Engineer: The target is large ribosomal subunit protein uL23 from unclassified Candidatus Melainabacteria, and the binder is a nanobody. How does the starting design sit?

Target: MAKNISDIIIKPLITEKSTALSQFNKYTFEVAKDASKSAIKNAFEVIFPDRKIKGIQTIKIKGHRRRTKAGYKLPIDSKKAVLTIEGPRIEYFPEVS

Starting nanobody: QVQLQESGGGLVQPGGSLRLSCAASGDFSSIDVVGWYRQAPGHQRELVAVKVSDGFITYTESVKGRFTISRDNARKMVYLQMNSLKPEDTAVYYCNANTYRIYGDKPYYKAYWGQGTQVTVSS

Predicted starting complex, target first:
């Protein structure tokens, strides 16, 4: 089955740590858990064709159950990618309807 | 195949607003990433805004808070609302659309560009 960009690059992660890393041109994204480094790199080159990706690190994130009023949700594993990208600082915004 | 045509450029005073439109023909539903780029004379083309389908939006810092990218799939349109325009926003603005797929480990990539629309902000 073919995967598109949304199946590989899910969303930017905005935390204290990722914000601090952005000062060193390192940007953190949630990515598909089964995405390879090369698939992630190719997807970012489509999104940011005027940027050179110097490096990429991937980190698996184990899911956890959480209590809701409807019961427990199933654990969902994820992966994050920290990309070192040349060029002007990149700033992200959630989609606004 | 997708073809893109920009419109809505023109001459505007500082502080004014313009809405750029990008009409797509062809298979717009296959497009994963839409964007707006601009090029001033003597400069390289630079990113203005990028919108990833079902994902996130990014803007270059100089337009943050002033410009808004949007996409209308039913009308096959991409828009750039430009508010609080400044003389440094003067450029030809280009609509961009990209398709990206991975078949196993084999990527497929196709980029589409419009011909551009001139935006001039008088000083």
């Amino acid at each position: 089955m073919a995967k598109n960009i949304s199946d590989i690059i899910i969303k930017p992660l905005i935390t204290e740590k990722s914000t601090a890393l952005s000062q060193f041109n390192k940007y953190t994204f949630e990515v598909a858990k089964d995405a390879s480094k090369s698939a992630i790199k190719n997807a970012f080159e489509v999104i940011f064709p005027d940027r050179k990706i110097k490096g990429i690190q991937t980190i698996k994130i184990k899911g956890h159950r959480r209590r809701t009023k409807a019961g427990y949700k199933l654990p969902i594993d994820s992966k994050k990618a920290v990309l070192t990208i040349e060029g002007p600082r990149i700033e992200y915004f959630p989609e606004v309807s | 195949q997708v073809q893109l045509q920009e419109s809505g450029g023109g001459l505007v005073q500082p502080g004014g607003s313009l809405r750029l439109s990008c009409a797509a023909s062809g298979d717009f539903s296959s497009i994963d990433v839409v964007g707006w780029y601009r090029q001033a004379p003597g400069h390289q083309r630079e990113l203005v805004a990028v919108k990833v389908s079902d994902g996130f939006i990014t803007y270059t810092e100089s337009v943050k808070g002033r410009f808004t990218i949007s996409r209308d799939n039913a009308r096959k349109m991409v828009y750039l609302q430009m508010n609080s325009l400044k003389p440094e926003d003067t450029a030809v603005y280009y609509c961009n659309a990209n398709t990206y797929r991975i078949y196993g480990d084999k990527p497929y990539y196709k980029a589409y560009w419009g011909q551009g629309t001139q935006v001039t902000v008088s000083s």

Analyst: Every structure and binding outcome here is computed, not measured. With each chain numbered sequentially, the binder's CDR2 lies along the target strand at E91 to F93, while CDR3 covers the target's N-terminus and the helix around N42 and V46.

Engineer: What's the predicted outcome of D32->R in CDR1?

Analyst: A reduction. Aspartate rests against target I5, but with the long, positive arginine no reliable pose emerges, so the starting design remains the reference.

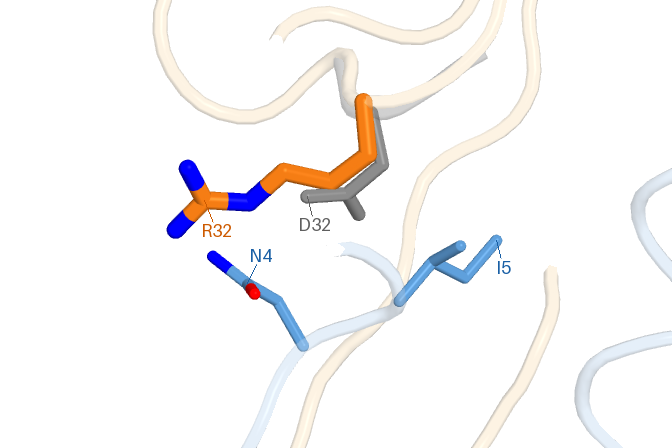
D32->R overlaid on the earlier pose near target N4 and I5, with the old side chain gray, the new one orange and target residues blue. Here and below, any dashes link polar atoms that lie close in one sampled model; the discussion ignores those that don't recur across predictions.

Engineer: Weaker or stronger with D32->Y?

Analyst: Weaker, as modelled, and again without a dependable pose. Both replacements are larger and uncharged or positive, so size or the lost negative charge could be responsible.

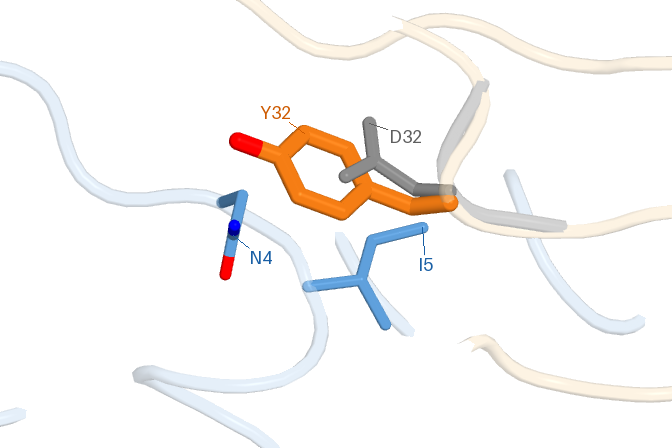
D32->Y overlaid on the earlier pose near target N4 and I5.

Engineer: Is I57->P in CDR2 a gain or a loss?

Analyst: A predicted loss. I57 shares a backbone hydrogen bond with target F93, and the mutant has no trustworthy pose. Proline lacks an amide hydrogen, which probably disrupts this strand pairing.

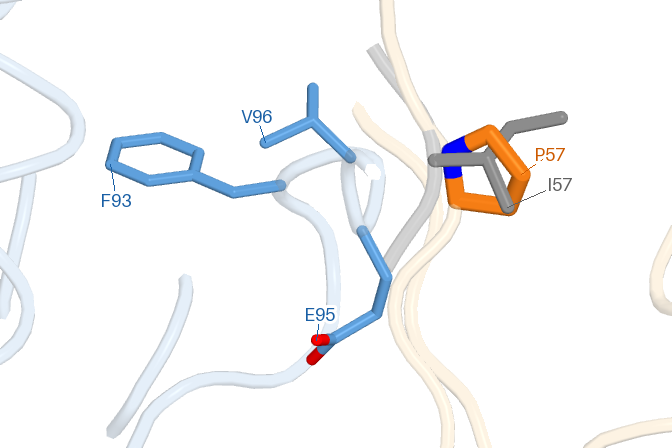
I57->P beside target F93, E95 and V96.

Engineer: Is Y100->L + Y109->K in CDR3 tolerated?

Analyst: Yes, and predicted affinity improves greatly, making this the reference. Leucine keeps tyrosine's contacts with target I5, N42, A43 and V46. Lysine still touches target V46 and adds a hydrogen bond to N42 and a salt bridge with E45. Binder P107 also reaches target N42, while binder S53 loses its bond to S6. The charge pairing looks helpful, though this mutant cannot apportion credit.

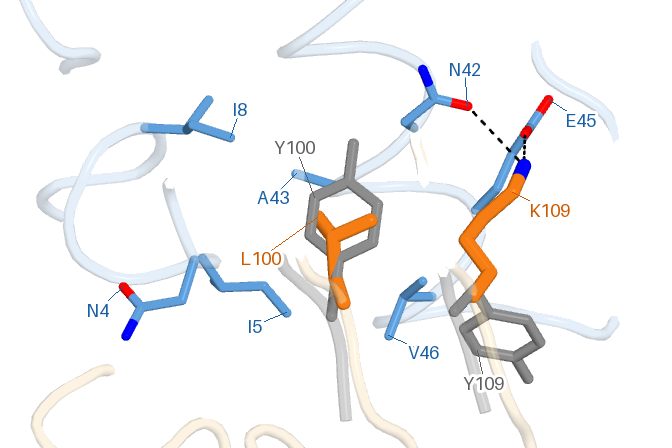
Y100->L + Y109->K among target I5, N42, A43, E45 and V46.

Engineer: What does I57->V + R101->Y do to binding?

Analyst: The prediction is a reduction. Valine keeps the backbone bond to target F93, and tyrosine touches target A2 as arginine does, so the contacts don't explain it.

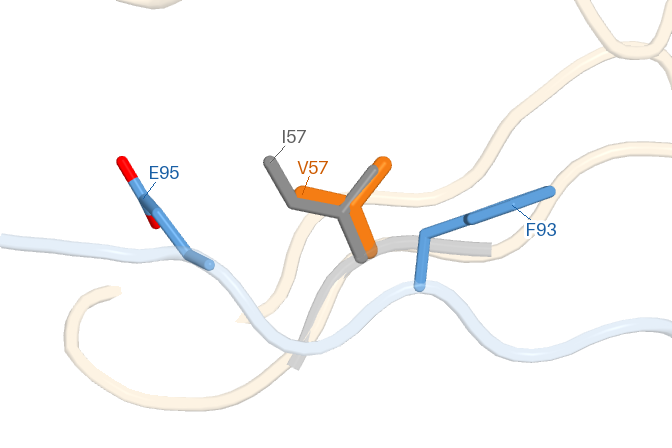
I57->V beside target F93 and E95.

Engineer: Weaker or stronger with L100->Y + R101->S?

Analyst: Much weaker, by prediction. Tyrosine actually adds contact with target I8 and a hydrogen bond to the A43 backbone, while serine only grazes target A2 and K3. Extra contacts don't guarantee improvement, and either substitution could be at fault.

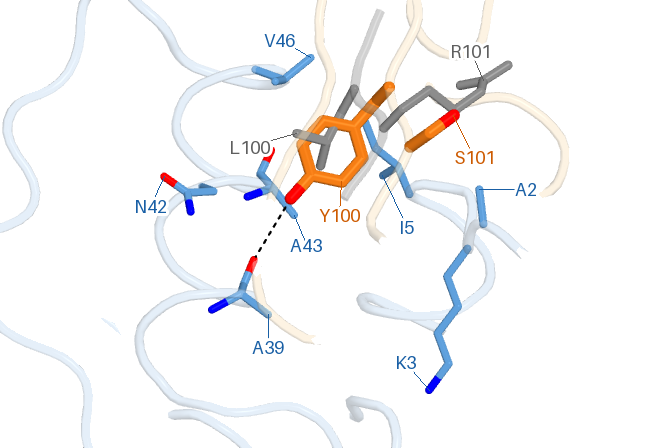
L100->Y + R101->S near target A2, K3, I5, N42, A43 and V46.

Engineer: Would you call N98->K in CDR3 a gain or a loss?

Analyst: Seemingly a wash in the models. Lysine gives up asparagine's hydrogen bond to the target V46 backbone but lies against V46 and P49, perhaps an even trade. The reference keeps N98.

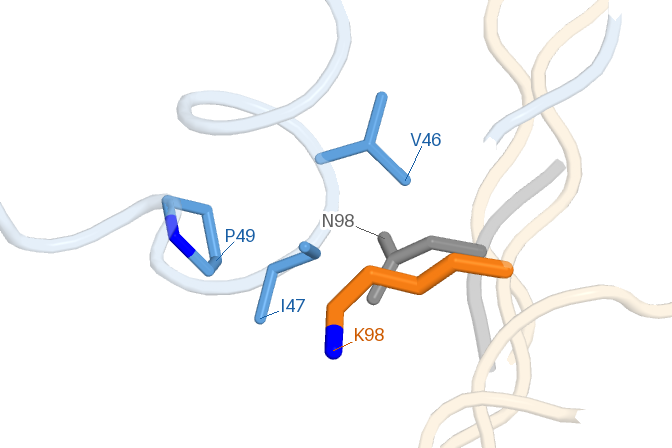
N98->K beside target V46, I47 and P49.

Engineer: Is K109->Y tolerated?

Analyst: No, predicted affinity falls sharply, and no convincing pose remains. This isolates the lysine's importance alongside L100. Tyrosine cannot form the salt bridge with target E45, a likely reason.

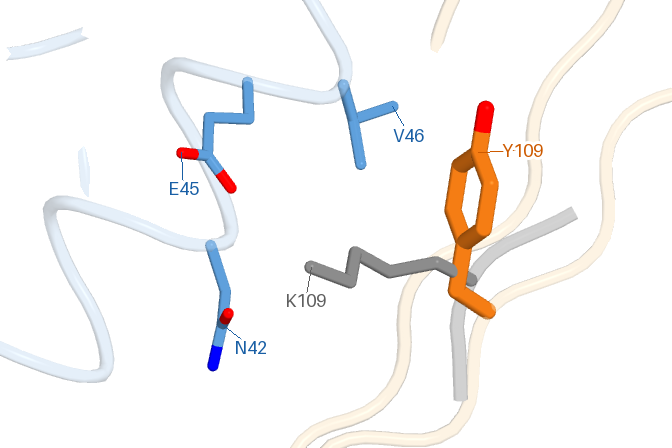
K109->Y beside target N42, E45 and V46.

Engineer: What's the outcome of G55->R + F56->K in CDR2?

Analyst: A large predicted reduction, with no reliable pose. G55 only brushes target E95, but F56 sits against target P12, F29 and I47. Lysine would suit that hydrophobic patch poorly, though losing glycine's flexibility could also matter.

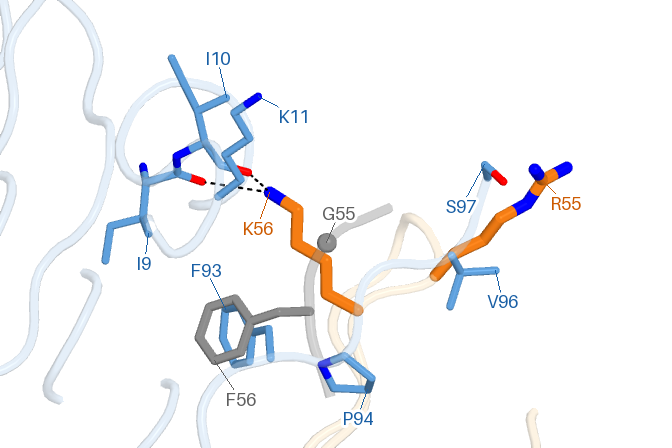
G55->R + F56->K near target I10, K11, F93 and P94.

Engineer: Weaker or stronger with I57->A?

Analyst: Neither, as computed. Alanine touches target E95, and the backbone bond to F93 drops out. Other contacts reshuffle, with binder R45 gaining a salt bridge to target D50 and binder F56 leaving target I47. Isoleucine's bulk seems dispensable, but the reference stands.

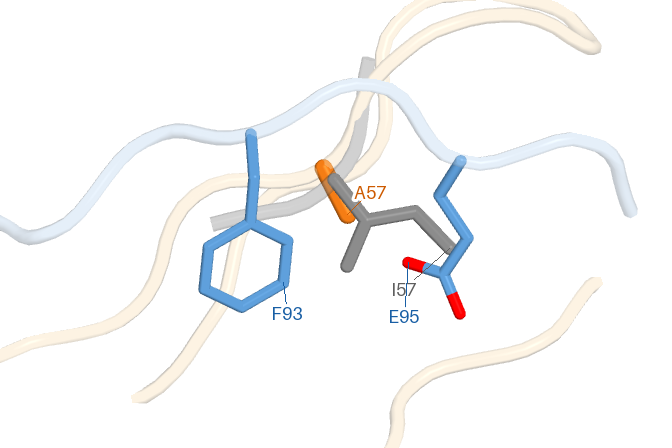
I57->A beside target F93 and E95.

Engineer: Gain or loss for Y103->L + P107->S in CDR3?

Analyst: A modelled loss. Tyrosine rests on target A2, whereas leucine hardly reaches M1 and A2. Serine swaps proline's packing on target N42 for a hydrogen bond, and binder N98 loses its bond to target V46. Looser packing or a floppier loop might be the cause.

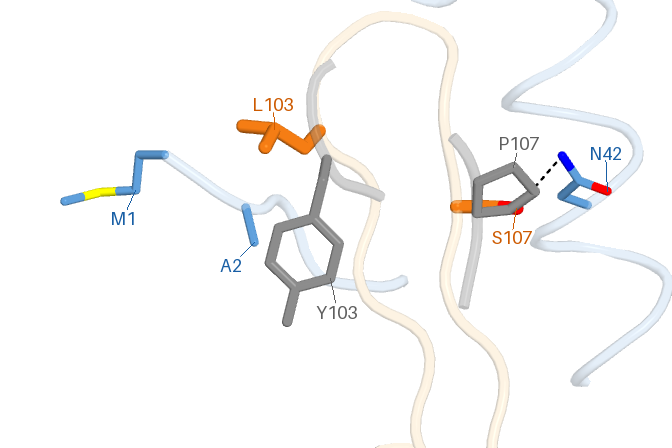
Y103->L + P107->S near target M1, A2 and N42.

Engineer: Is I57->V tolerated alone?

Analyst: Yes, with predicted affinity about unchanged, so the reference stays. Valine only skims target Y92 and F93, without the backbone bond, while binder R45 pairs with target D50. This points to R101->Y as the likelier cost when the two are combined.

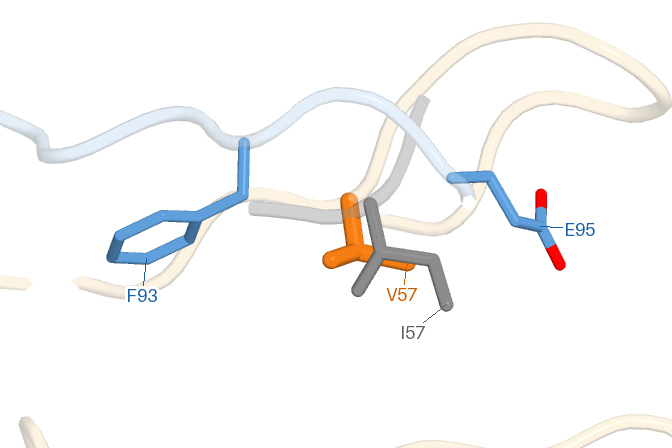
I57->V beside target F93 and E95.

Engineer: What's the outcome of A111->F in CDR3?

Analyst: A predicted improvement, and it becomes the reference. Alanine has no steady target contact, whereas phenylalanine reaches target V46 and P49, plausibly covering exposed hydrophobic surface. Binder V50 also meets target F48, while binder N98 stops packing against V46.

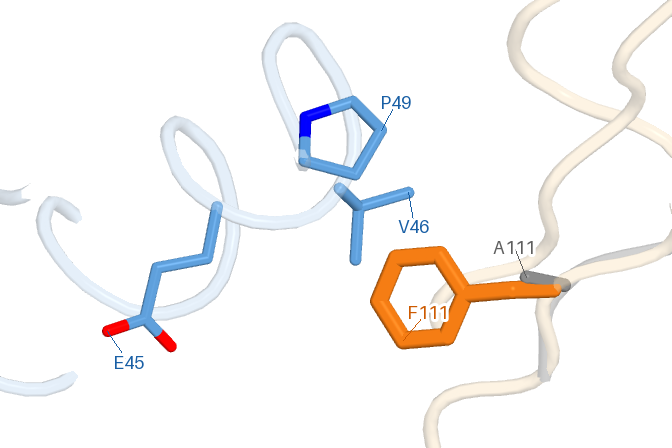
A111->F beside target E45, V46 and P49.

Engineer: Weaker or stronger with V33->Y in CDR1?

Analyst: Far weaker in the prediction, with no credible pose. Valine nestles against target V46 and I47, where a tyrosine ring probably lacks room.

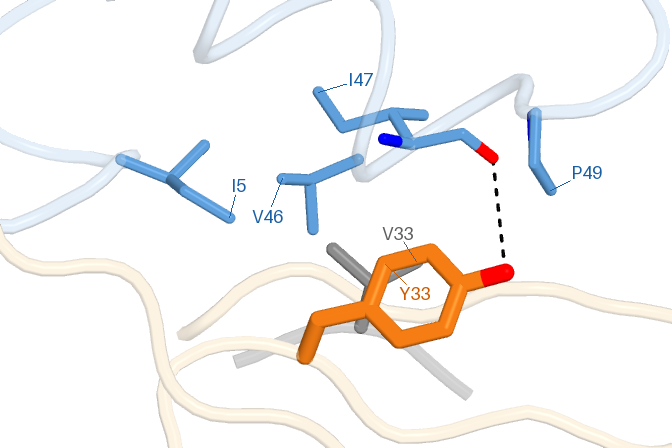
V33->Y near target I5, V46, I47 and P49.

Engineer: Is V52->S + N98->K a gain or a loss?

Analyst: A large predicted loss, and the pose shifts. Serine still touches target I47, and lysine touches target V46 without asparagine's hydrogen bond. Binder V33 leaves target I47, and binder Y37 leaves P49 and D50. Since N98->K is neutral on an earlier reference, I suspect polar serine against hydrophobic I47, though lysine may also sit badly with F111 present.

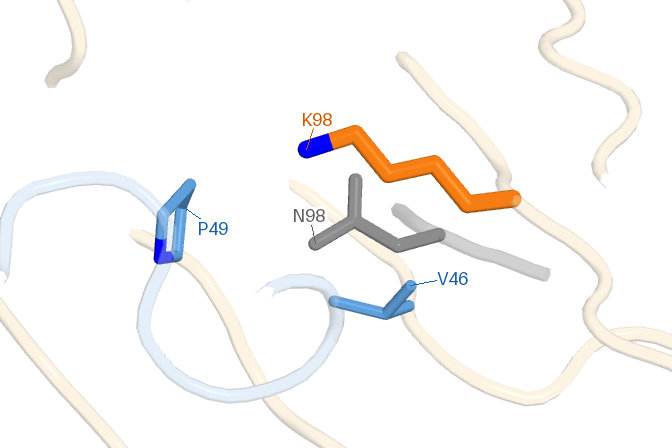
N98->K beside target V46 and P49.

Engineer: Is T58->L in CDR2 tolerated?

Analyst: Yes, with no real change in expected affinity. Leucine meets target F48, I90 and Y92 just as threonine does, while binder V50 loses target F48 and binder F56 loses I47. Added bulk seems to buy nothing, and the reference stands.

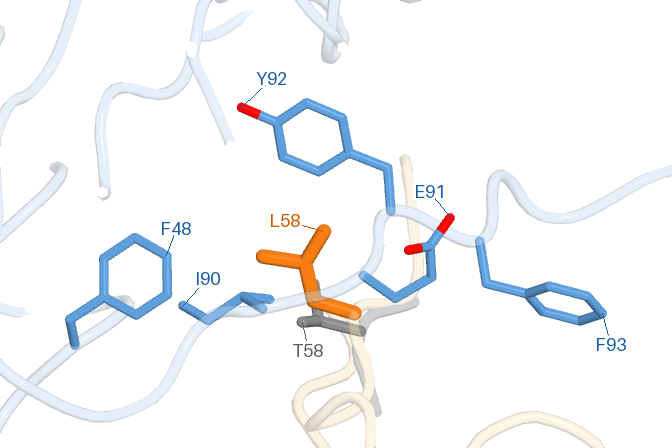
T58->L among target F48, I90 and Y92.

Engineer: And the outcome of T58->A?

Analyst: A computed improvement, giving a new reference. Of those three target residues, alanine keeps only Y92. However, binder G55 and E61 gain backbone hydrogen bonds to target E95 and R89 respectively, and binder R45 pairs with target D50. The smaller side chain may let the backbones settle together, outweighing the lost packing.

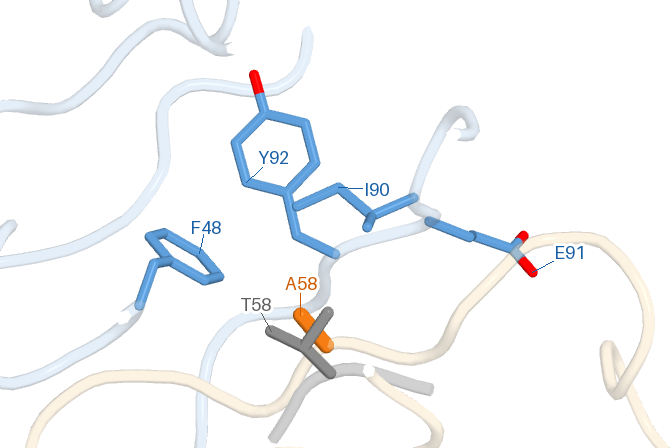
T58->A near target F48, I90 and Y92.

Engineer: Weaker or stronger with Y103->W?

Analyst: Neither, by prediction. Both rings lie against target A2, so the larger one seems to add nothing, and the reference keeps tyrosine.

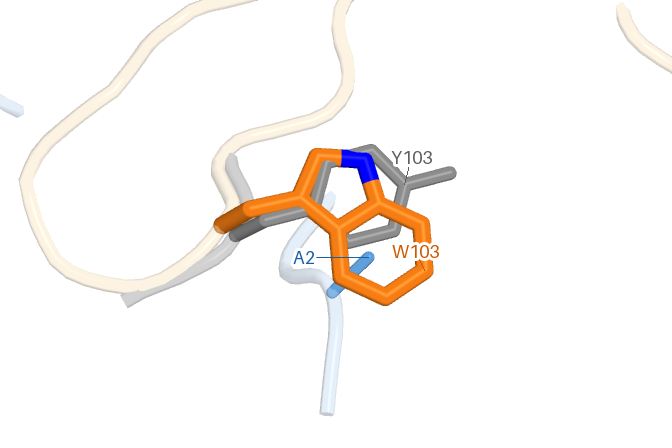
Y103->W beside target A2.

Engineer: Gain or loss for I57->A + R101->S?

Analyst: A predicted loss. Alanine keeps the backbone bond to target F93, but serine only skims target A2 and K3, where arginine lies against A2 and N4. Binder R45 also loses its salt bridge to target D50. Because I57->A is neutral on an earlier reference, losing arginine is the likelier cause.

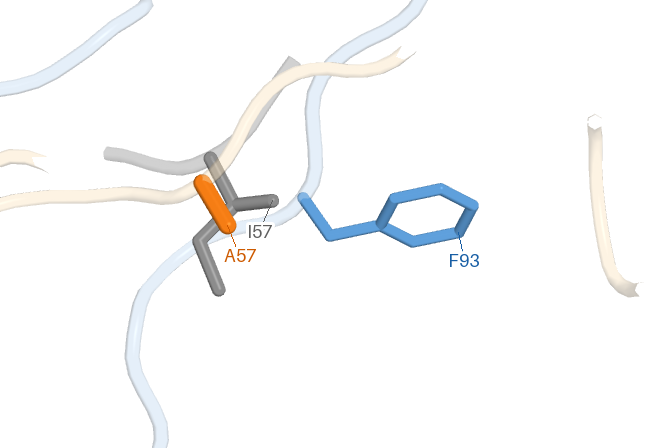
I57->A beside target F93.

Engineer: Which design is best overall?

Analyst: The one carrying T58->A + Y100->L + Y109->K + A111->F. It is predicted to bind far better than the start, with a confidently modelled interface.

Final nanobody: QVQLQESGGGLVQPGGSLRLSCAASGDFSSIDVVGWYRQAPGHQRELVAVKVSDGFIAYTESVKGRFTISRDNARKMVYLQMNSLKPEDTAVYYCNANTLRIYGDKPYKKFYWGQGTQVTVSS

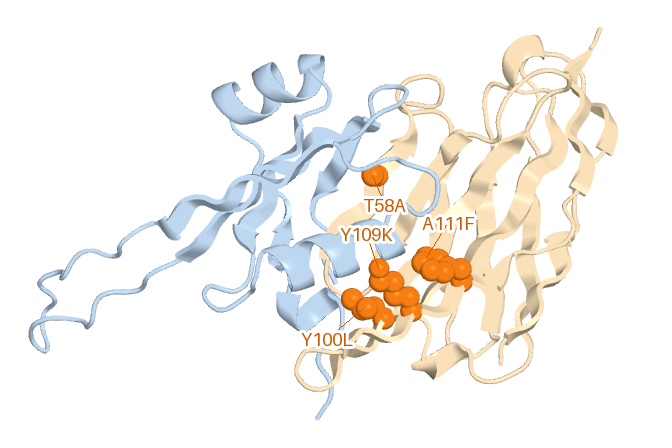
The final complex, with the target pale blue, the binder pale orange and side chains that differ from the start as orange spheres.

Engineer: So what does this target want from a binder?

Analyst: Along the target helix, the predictions favor lysine at binder position 109, facing N42 and E45, and phenylalanine at 111, covering V46 and P49. The best design also has L100 on that helix and keeps V33, V52 and F56 around target I47. Along the target strand, they favor backbone pairing, with small alanine at binder 58, while 57 accepts isoleucine, valine or alanine. Near the target's N-terminus, they favor keeping binder D32, R101 and an aromatic ring at 103.

They argue against proline at binder 57, bulky replacements at 32 or 33, and tyrosine at 109. Polar or charged replacements at 52 and 56 also look risky, though that evidence comes only from paired substitutions.